The target is a bacterial protein annotated as containing a putative ATP-dependent zinc protease domain. The site considered here is a surface made mostly of beta strands, with a little loop alongside, and the binder is a helical miniprotein of 82 residues. Every structure and outcome below is a computational prediction, and none comes from an assay.

The target sequence is: MKKQELLVIGWREWLDLPELQIKQMKAKIDTGARSSALHAFHIEQFQDEGKPMISFSVHPYQRDTHHTVIAQAQVLEWRLVRNSGGVAQLRPVIQTRVKLGEKQWPIELTLTNRDVMGFRMLLGREAVRQRFLVDPGHSFVLSHPRA

The starting binder is: QPLSANAKEVIRRLREAKARAERAGRSDAVQVAEVMTQLALHGQGEVLYEILKGKELTQATLEEGLREFNPNPRAQYRAANQ

The predicted pose of the binder on its target:
């Protein structure tokens, strides 16, 4: 196997979702979850030229209900996502680009109105695998916080 | 937005399937039937009618129908995000 040197990230990092116009959002790196998740509300379905779409709102910054991002995206699929207790939630999945440090790549992102343990976003195992090593003892290793 | 006769029929079948799933305690089937109902209400009724016609709406066939409905993620990646 040809070894590719992987950059190290902490157990939480600042990231951007440029196509959703979200910048400097704090995310937990969650290798225990396969799928990434974004806490969203007012999730409403609609159709555009035959394509299933959703509209949704995000408060990207903790304890700030005055900064609301409203976004729309095509739904890739609806996916059943189970927590550790076996409770399932059917979530819409979108594809969007994530930026972390100087790396930018597409991820699949589930949308949920359930709280994700004090974070607005979880960056899941599929988004991290073969791209980064995770250091559980440090925060913000690759990202640079902006105020 | 006016619903076609096919969309109305598939919504009726999905609501009946949801009610059966609720009585049977089948939480996954309840959620799939509800999502499909909302899709049919919001412009996808003809597609869902064709996917589900001729099928008994059980948990297995609902989940398979949703998989058949789901778009091709790889083909749509560039169009949606570029």
């Amino acid at each position: 196997m040809k070894k590719q040197e992987l950059l190290v990230i902490g157990w939480r990092e600042w990231l951007d979702l440029p196509e959703l116009q979200i910048k400097q959002m704090k995310a937990k790196i969650d290798t225990g979850a396969r799928s990434s998740a974004l806490h969203a509300f007012h999730i409403e379905q609609f159709q555009d030229e035959g394509k299933p779409m959703i509209s949704f709102s995000v408060h990207p910054y903790q304890r700030d209900t005055h900064h609301t991002v409203i976004a729309q995206a095509q739904v890739l699929e609806w996916r059943l996502v189970r927590n550790s207790g076996g409770v399932a939630q059917l979530r819409p999945v979108i594809q969007t680009r994530v930026k972390l440090g100087e790396k930018q790549w597409p991820i699949e992102l589930t949308l949920t109105n359930r709280d994700v343990m004090g974070f607005r976003m979880l960056l899941g195992r599929e988004a991290v695998r073969q791209r980064f090593l995770v250091d559980p003892g440090h925060s913000f290793v690759l990202s640079h916080p902006r105020a | 937005q006016p619903l076609s006769a096919n969309a109305k029929e598939v919504i009726r079948r999905l609501r009946e399937a949801k009610a059966r799933a609720e009585r049977a305690g089948r939480s996954d089937a309840v959620q799939v039937a509800e999502v499909m109902t909302q899709l049919a209400l919001h412009g996808q009724g003809e597609v869902l009618y064709e996917i589900l016609k001729g099928k008994e709406l059980t948990q297995a066939t609902l989940e398979e129908g949703l998989r058949e409905f789901n778009p091709n993620p790889r083909a749509q990646y560039r169009a949606a995000n570029q």

The starting design cannot be placed on the target with confidence. Each mutant is made from the best design so far and ranked against it, and its replacements carry forward only if it comes out ahead.

The first mutant has P to L at position 73, in the binder's fourth helix. Without a reliable starting pose, the proline has no contacts to describe. The prediction is weakened binding relative to the start, so proline stays. Leucine generally suits a helix better, but this mutant has no dependable placement either, and contacts cannot explain the result.

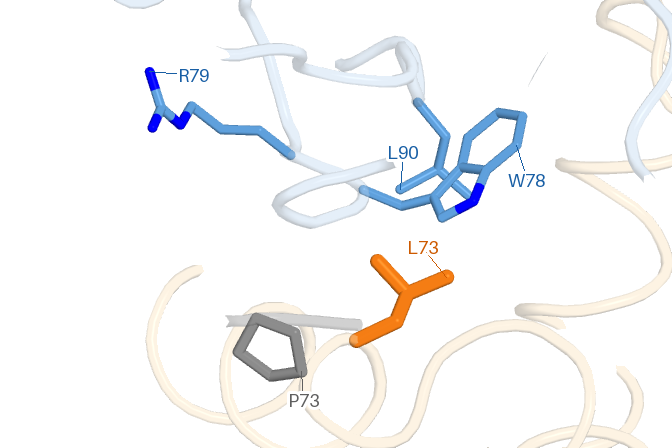
P to L at position 73 near target W78, R79 and L90, with the old binder laid onto the new pose, the old side chain gray, the new one orange and target residues blue. Only one of the repeated predictions is pictured each time, with dashes for its possible hydrogen bonds; the text goes by what most predictions agree on, which may be fewer bonds.

Next is D to W at position 28, in the second helix, where the aspartate likewise has no assignable partners. Once tryptophan is in the sequence, affinity is expected to be lower. Trading a small acid for a large aromatic ring leaves the pose uncertain, and the replacement is dropped.

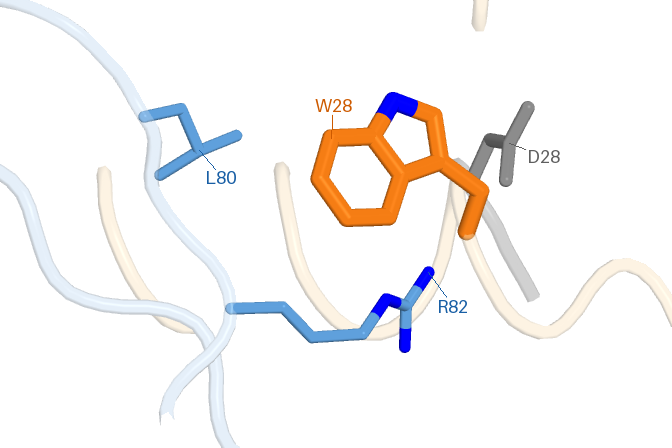
D to W at position 28 beside target L80 and R82, with the old binder laid onto the new pose.

H to V at position 42 changes a binder loop residue whose contacts are also unknown. Seemingly, this mutant's predicted affinity is higher than that of the start, and it becomes the best design so far. There is now a credible pose, in which the valine rests against target F46. A compact nonpolar side chain on an aromatic ring may help the loop settle.

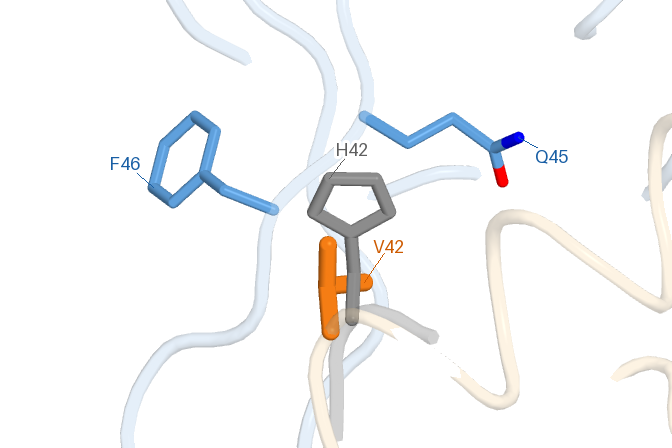
H to V at position 42, with target Q45 and F46.

N to D at position 70 alters a fourth-helix asparagine that lies against target E77 and hydrogen bonds to the backbone of target W78. The computed call is weaker binding, so asparagine is retained. The mutant loses its well-defined pose. Aspartate lacks the amide's hydrogen bond donor and would put a negative charge beside a glutamate, either of which could be responsible.

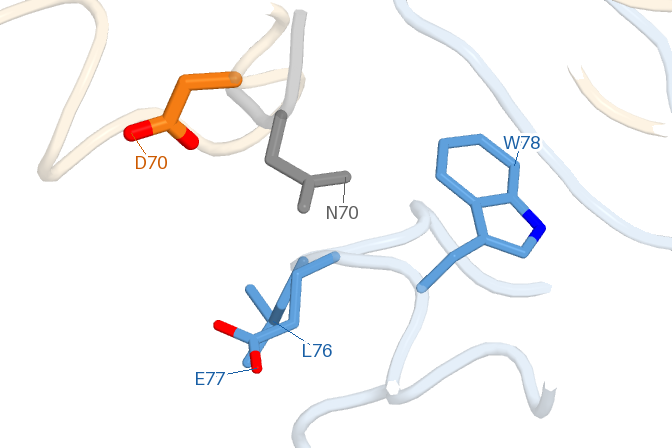
N to D at position 70, with target L76, E77 and W78.

A to H at position 80 sits near the end of the fourth helix, where the alanine makes no consistent contact with the target. With histidine in place, predicted affinity is about the same. The larger side chain finds no lasting partner either, which probably explains the indifference, and the design keeps alanine.

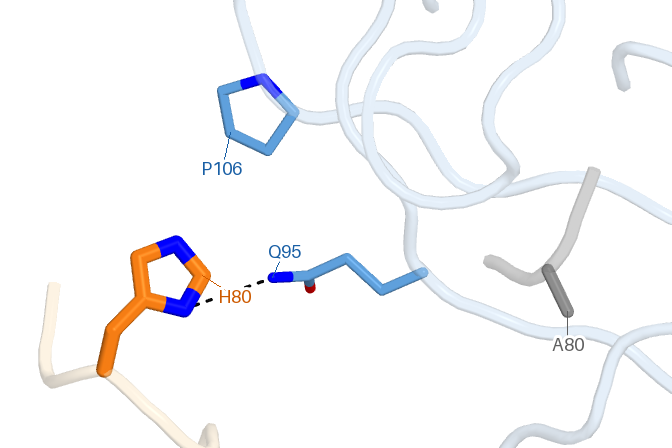
A to H at position 80 near target Q95 and P106, with the old binder laid onto the new pose.

V to I at position 32 adds one carbon to a second-helix residue that touches target L90. The mutant appears to have higher modelled affinity, and isoleucine carries forward. It still meets target L90, but the pose moves, and binder Q31 and P71 lose their packing against target Q89 and P52, respectively. A better nonpolar fit is plausible, although the contacts alone do not show why this is a gain.

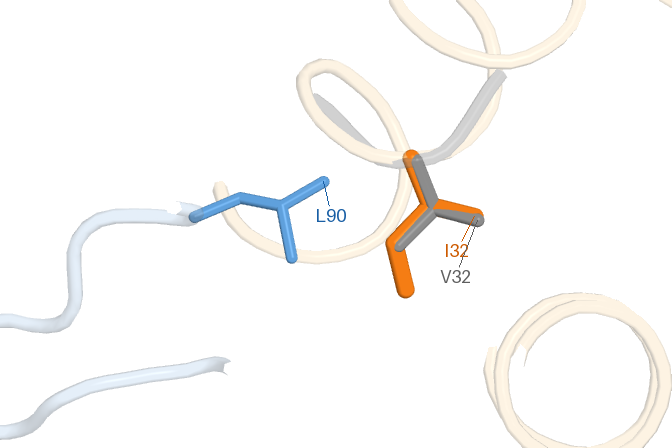
V to I at position 32, with target L90.

Two second-helix replacements come together: D to V at position 28 and V to L at position 35. The aspartate touches target L80 and forms a salt bridge with target R82, while binder V35 lies against target W78 and L90. Predicted binding improves, and both are kept. In a shifted pose, binder V28 holds on to target L80 without the salt bridge, and binder L35 reaches target Q45 as well as W78 and L90. Better coverage of this largely nonpolar patch may be the reason, but neither replacement can be credited alone.

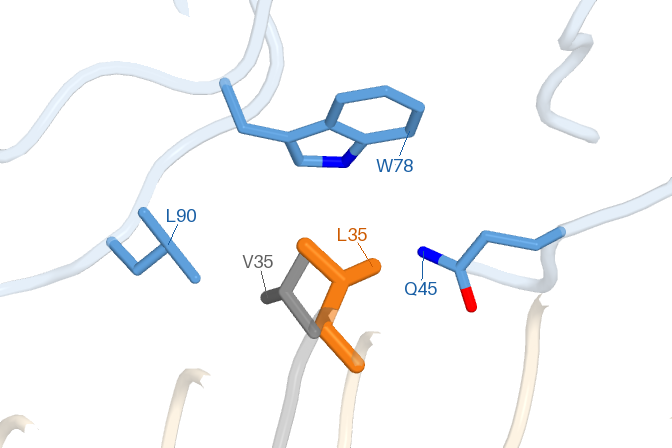
V to L at position 35, with target Q45, W78 and L90.

L to S at position 39 changes a leucine one turn farther along the helix, which rests against target Q45 and W78. Once serine is there, affinity is predicted to be far lower, so leucine stays. The serine hydrogen bonds to target Q45, but the binder moves. Its Q31 loses a hydrogen bond to the backbone of target A88, and its V42 comes away from target Q45 and F46. In this arrangement, leucine's bulk seems to support the contacts on either side.

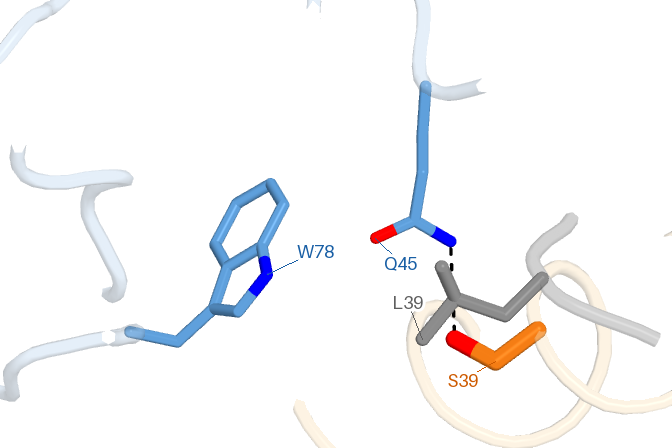
L to S at position 39, with target Q45 and W78.

Q to L at position 31 replaces a second-helix glutamine that hydrogen bonds to the backbone of target A88 and L90 and also leans on that leucine. The mutant's computed affinity looks far lower, and it is set aside. No reliable pose remains. Leucine cannot make hydrogen bonds with its side chain, which suggests that the glutamine's amide helps align the helix with the target strand.

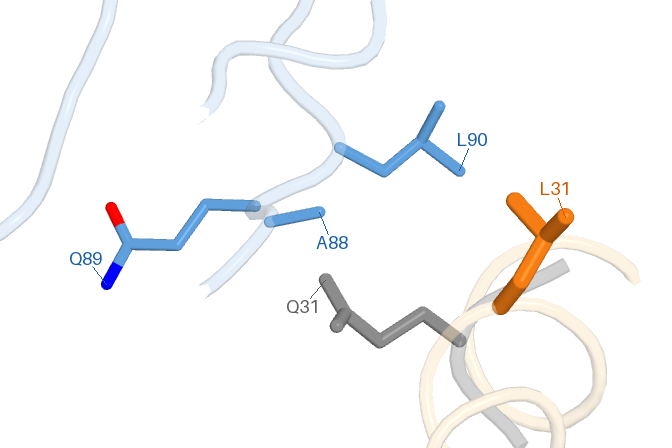
Q to L at position 31, laid onto the earlier pose beside target A88, Q89 and L90.

A to L at position 80 revisits the binder alanine, which still has no regular partner on the target. The prediction is weakened binding, and alanine remains. The pose shifts without the leucine gaining a stable contact, so the contacts offer no clear explanation.

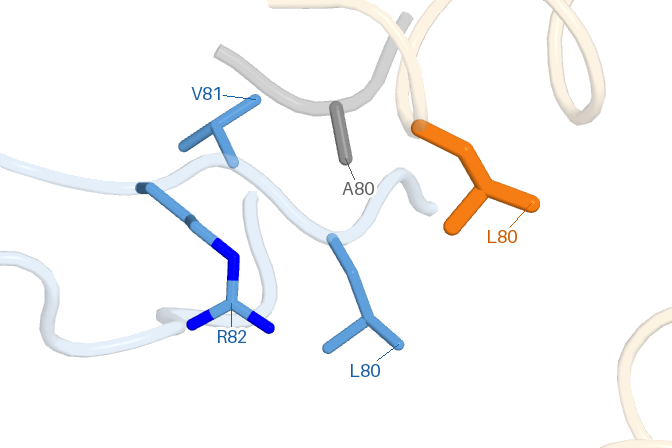
A to L at binder position 80, with target L80, V81 and R82.

The next mutant combines V to H at position 42, E to L at position 63 and P to L at position 73. Beforehand, the loop valine sits against target Q45 and F46. In the fourth helix, the glutamate only grazes target L80 and the proline has no persistent contact. With all three in the sequence, expected affinity is higher, making this the best design so far.

The pose changes, and binder L73 lies against target P52, L76 and E77. Binder H42 just brushes target Q45, F46 and Q47, and binder L63 is as marginal as the glutamate. Binder R74 gains a salt bridge to target E77, though it also nears the positive target R79. Binder Y77 meets target Q74, while binder Q44 loses a hydrogen bond to target Q47. Closer engagement of the fourth helix is a likely reason for the gain, but no replacement is isolated. Both H42 and L73 fare worse than their alternatives in earlier binders, so context appears to matter.

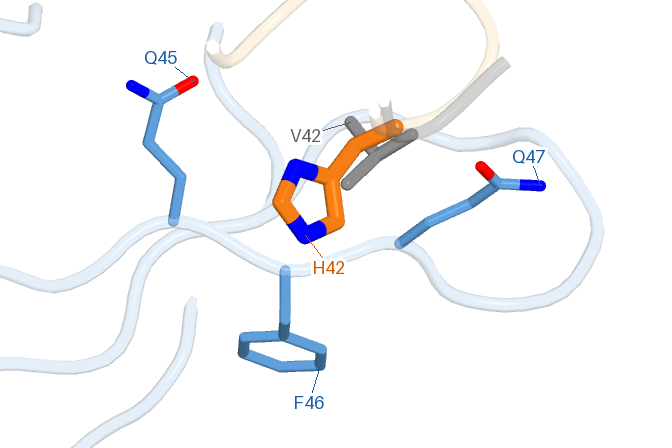
V to H at position 42 near target Q45, F46 and Q47, with the old binder laid onto the new pose.

L to R at position 35 changes the leucine that covers target W78 and L90. Seemingly, this mutant's predicted affinity is far lower, and leucine is retained. The binder can no longer be placed with confidence, probably because a long, charged side chain is costly to bury against these nonpolar residues.

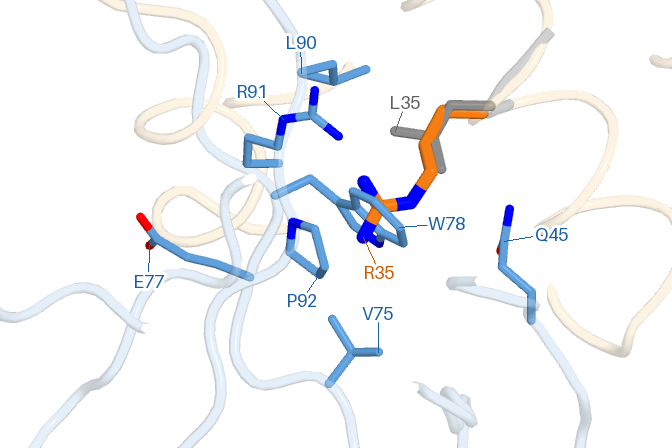
L to R at position 35, laid onto the earlier pose among target residues including Q45, W78 and L90.

L to S at position 39 now comes up in a design where the leucine only skims target Q45 and W78. The computed call is improved binding, and serine carries forward. It again hydrogen bonds to target Q45. The backbone of binder L35 also gains a hydrogen bond to that glutamine, and binder Y77 gains one to target Q95, while binder L73 loses touch with target E77. The same replacement has thus gone both ways, plausibly because the leucine now has little packing to give up in exchange for a polar contact.

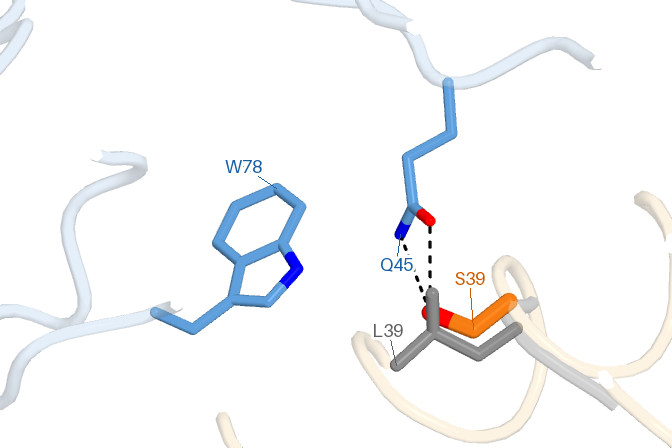
L to S at position 39, with target Q45 and W78.

Another mutant brings S to I at position 39, H to A at position 42 and R to E at position 67. The serine hydrogen bonds to target Q45, the histidine now rests on target Q45 and F46, and the fourth-helix arginine has no steady partner. Once these are in, affinity is predicted to be far lower, and none is kept. The pose becomes uncertain. Disturbing both contacts around target Q45 may be the cause, though the charge reversal could also contribute.

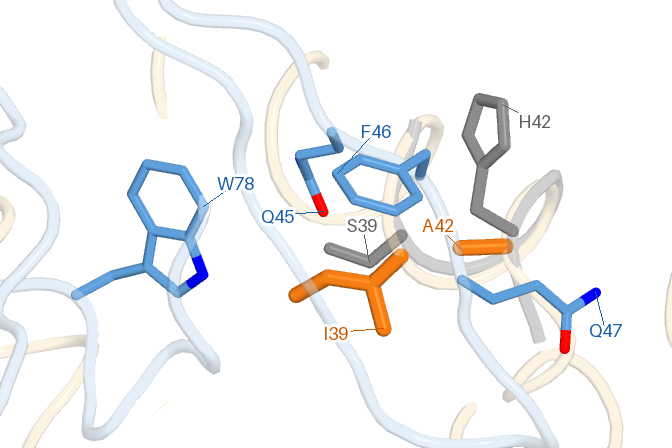
H to A at position 42 and S to I at position 39, laid onto the earlier pose near target Q45, F46, Q47 and W78.

Q to I at position 44 alters a third-helix glutamine that lies against target P52. Modelled affinity appears far lower than that of the best design so far, so glutamine stays. The mutant has no trustworthy placement. Isoleucine could in principle pack against proline, so the old contact does not explain the loss, though glutamine's shape or polarity may matter.

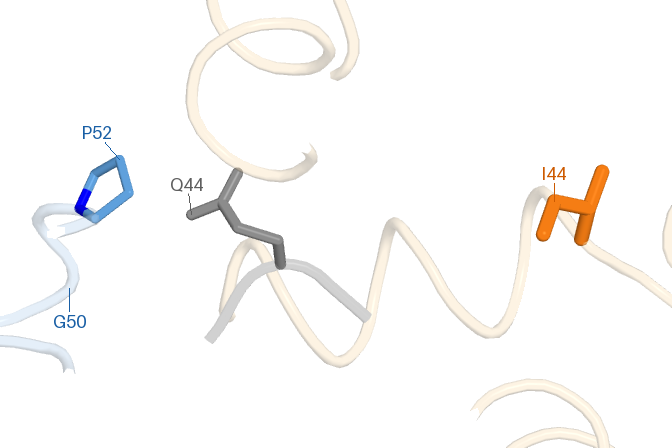
Q to I at position 44, laid onto the earlier pose beside target G50 and P52.

Next come L to I at position 35, S to L at position 39 and Y to R at position 77. The leucine covers target W78 and L90, and both its backbone and the serine hydrogen bond to target Q45. The fourth-helix tyrosine spreads over target Q74, L76 and Q95, hydrogen bonding to the last. Predicted binding is greatly weakened, and the set is dropped.

Binder I35 keeps the leucine's contacts, L39 touches target Q45 without a hydrogen bond, and R77 keeps the tyrosine's contacts except its packing on target Q95. Binder Q38 and L73 gain contacts with target Q45 and E77, respectively, but binder N81 loses its hydrogen bond to target Q74. The missing ring and hydrogen bonds may outweigh the gains, although their effects cannot be separated.

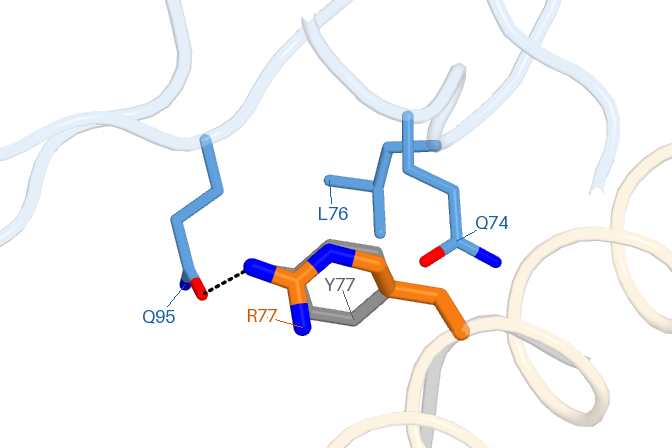
Y to R at position 77, with target Q74, L76 and Q95.

Q to L at position 44, L to Q at position 63 and R to F at position 74 also arrive together. The glutamine touches target P52, and the leucine hardly reaches target L80. The arginine lies on target L76 and forms salt bridges with target E77 and E108, despite the nearby target R79. With these replacements made, expected affinity is far lower, and the design stays as it is. No convincing pose remains. Losing the salt bridges is a plausible cause, but position 44 is already sensitive when changed alone.

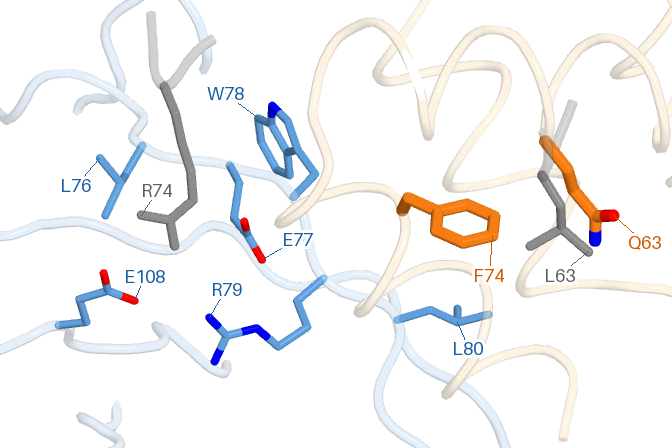
R to F at position 74 and L to Q at position 63, laid onto the earlier pose near target residues including L76, E77, L80 and E108.

Q to K at position 44 is paired with Y to Q at position 77. The old glutamine meets target P52, and the tyrosine covers target Q74, L76 and Q95. Seemingly, computed affinity is far lower, so neither is adopted. The lysine still reaches target P52, but binder Q77 keeps only target Q74 and L76, losing both packing and the hydrogen bond at Q95. Binder N81 again loses its bond to target Q74. New packing of binder R74 against target E77 and a hydrogen bond from binder Q76 to the backbone of target G50 apparently do not compensate. The tyrosine ring may be important, but the lysine could share the blame.

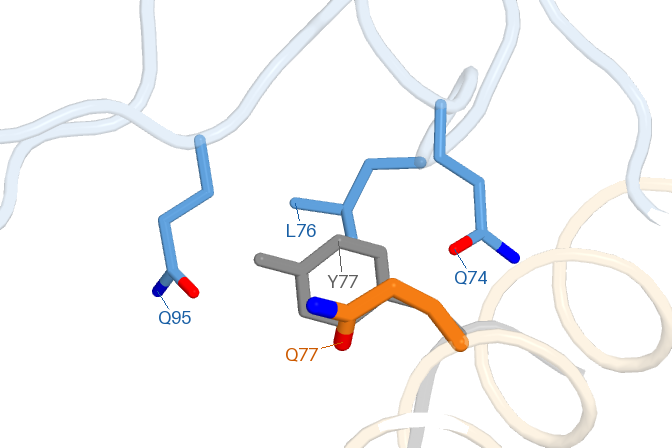
Y to Q at position 77, with target Q74, L76 and Q95.

Q to E at position 31 changes the glutamine that touches target L90 and hydrogen bonds to the backbone of target A88 and L90. The prediction is greatly weakened binding, and glutamine is retained. The mutant has no dependable pose. Glutamate has nearly the same shape, but it is charged and, like leucine, has no side-chain donor. Both results point to a need for the amide's hydrogen bonding.

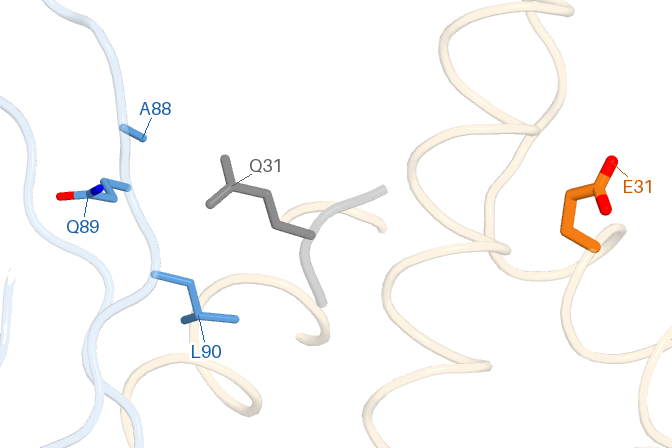
Q to E at position 31, laid onto the earlier pose beside target A88, Q89 and L90.

The best design overall is: QPLSANAKEVIRRLREAKARAERAGRSVAVQIAELMTQSALHGQGEVLYEILKGKELTQATLLEGLREFNPNLRAQYRAANQ

It ranks far above the start in predicted binding and has a confidently modelled interface. It carries D to V at position 28, V to I at position 32, V to L at position 35, L to S at position 39, E to L at position 63 and P to L at position 73. Position 42 is back to its starting histidine.

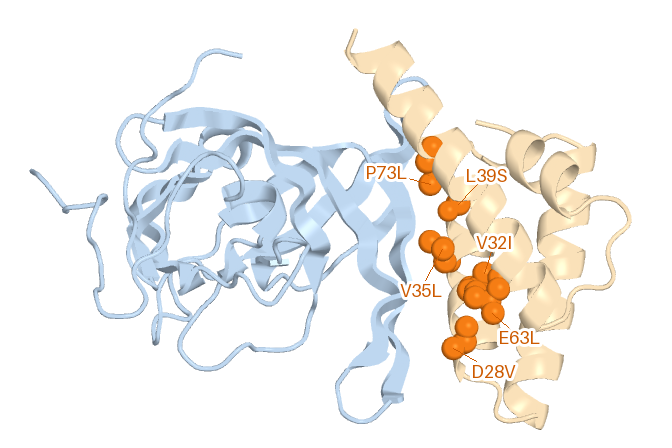
The whole final complex, with the target pale blue, the binder pale orange and side chains that differ from the start as orange spheres.

The predictions favor a binder that pairs nonpolar packing with well-placed hydrogen bonds along two helices. On the binder's second helix, that means aliphatic side chains, with V28 against target L80, L35 against target W78 and L90, and isoleucine preferred to valine at position 32. It also means a glutamine at position 31 to bond with the target backbone. Serine at position 39 suits target Q45, but is favored only in the design where leucine there has little to pack against. Just beyond, binder H42 covers target Q45 and F46, and binder Q44 meets target P52.

On the fourth helix, the favored design has a neutral amide at position 70 for the backbone of target W78, leucine at 73 for target P52, arginine at 74 for target E77 and E108, and tyrosine at 77 across target Q74, L76 and Q95. Support for those last three comes from mutants with several replacements. At the tip, binder A80 touches target K51 and binder N81 bonds to target Q74, with no predicted benefit from the larger residues tried at position 80. The predictions argue against giving up the amide at binder positions 31, 44 or 70, and against putting arginine into the nonpolar contact at position 35.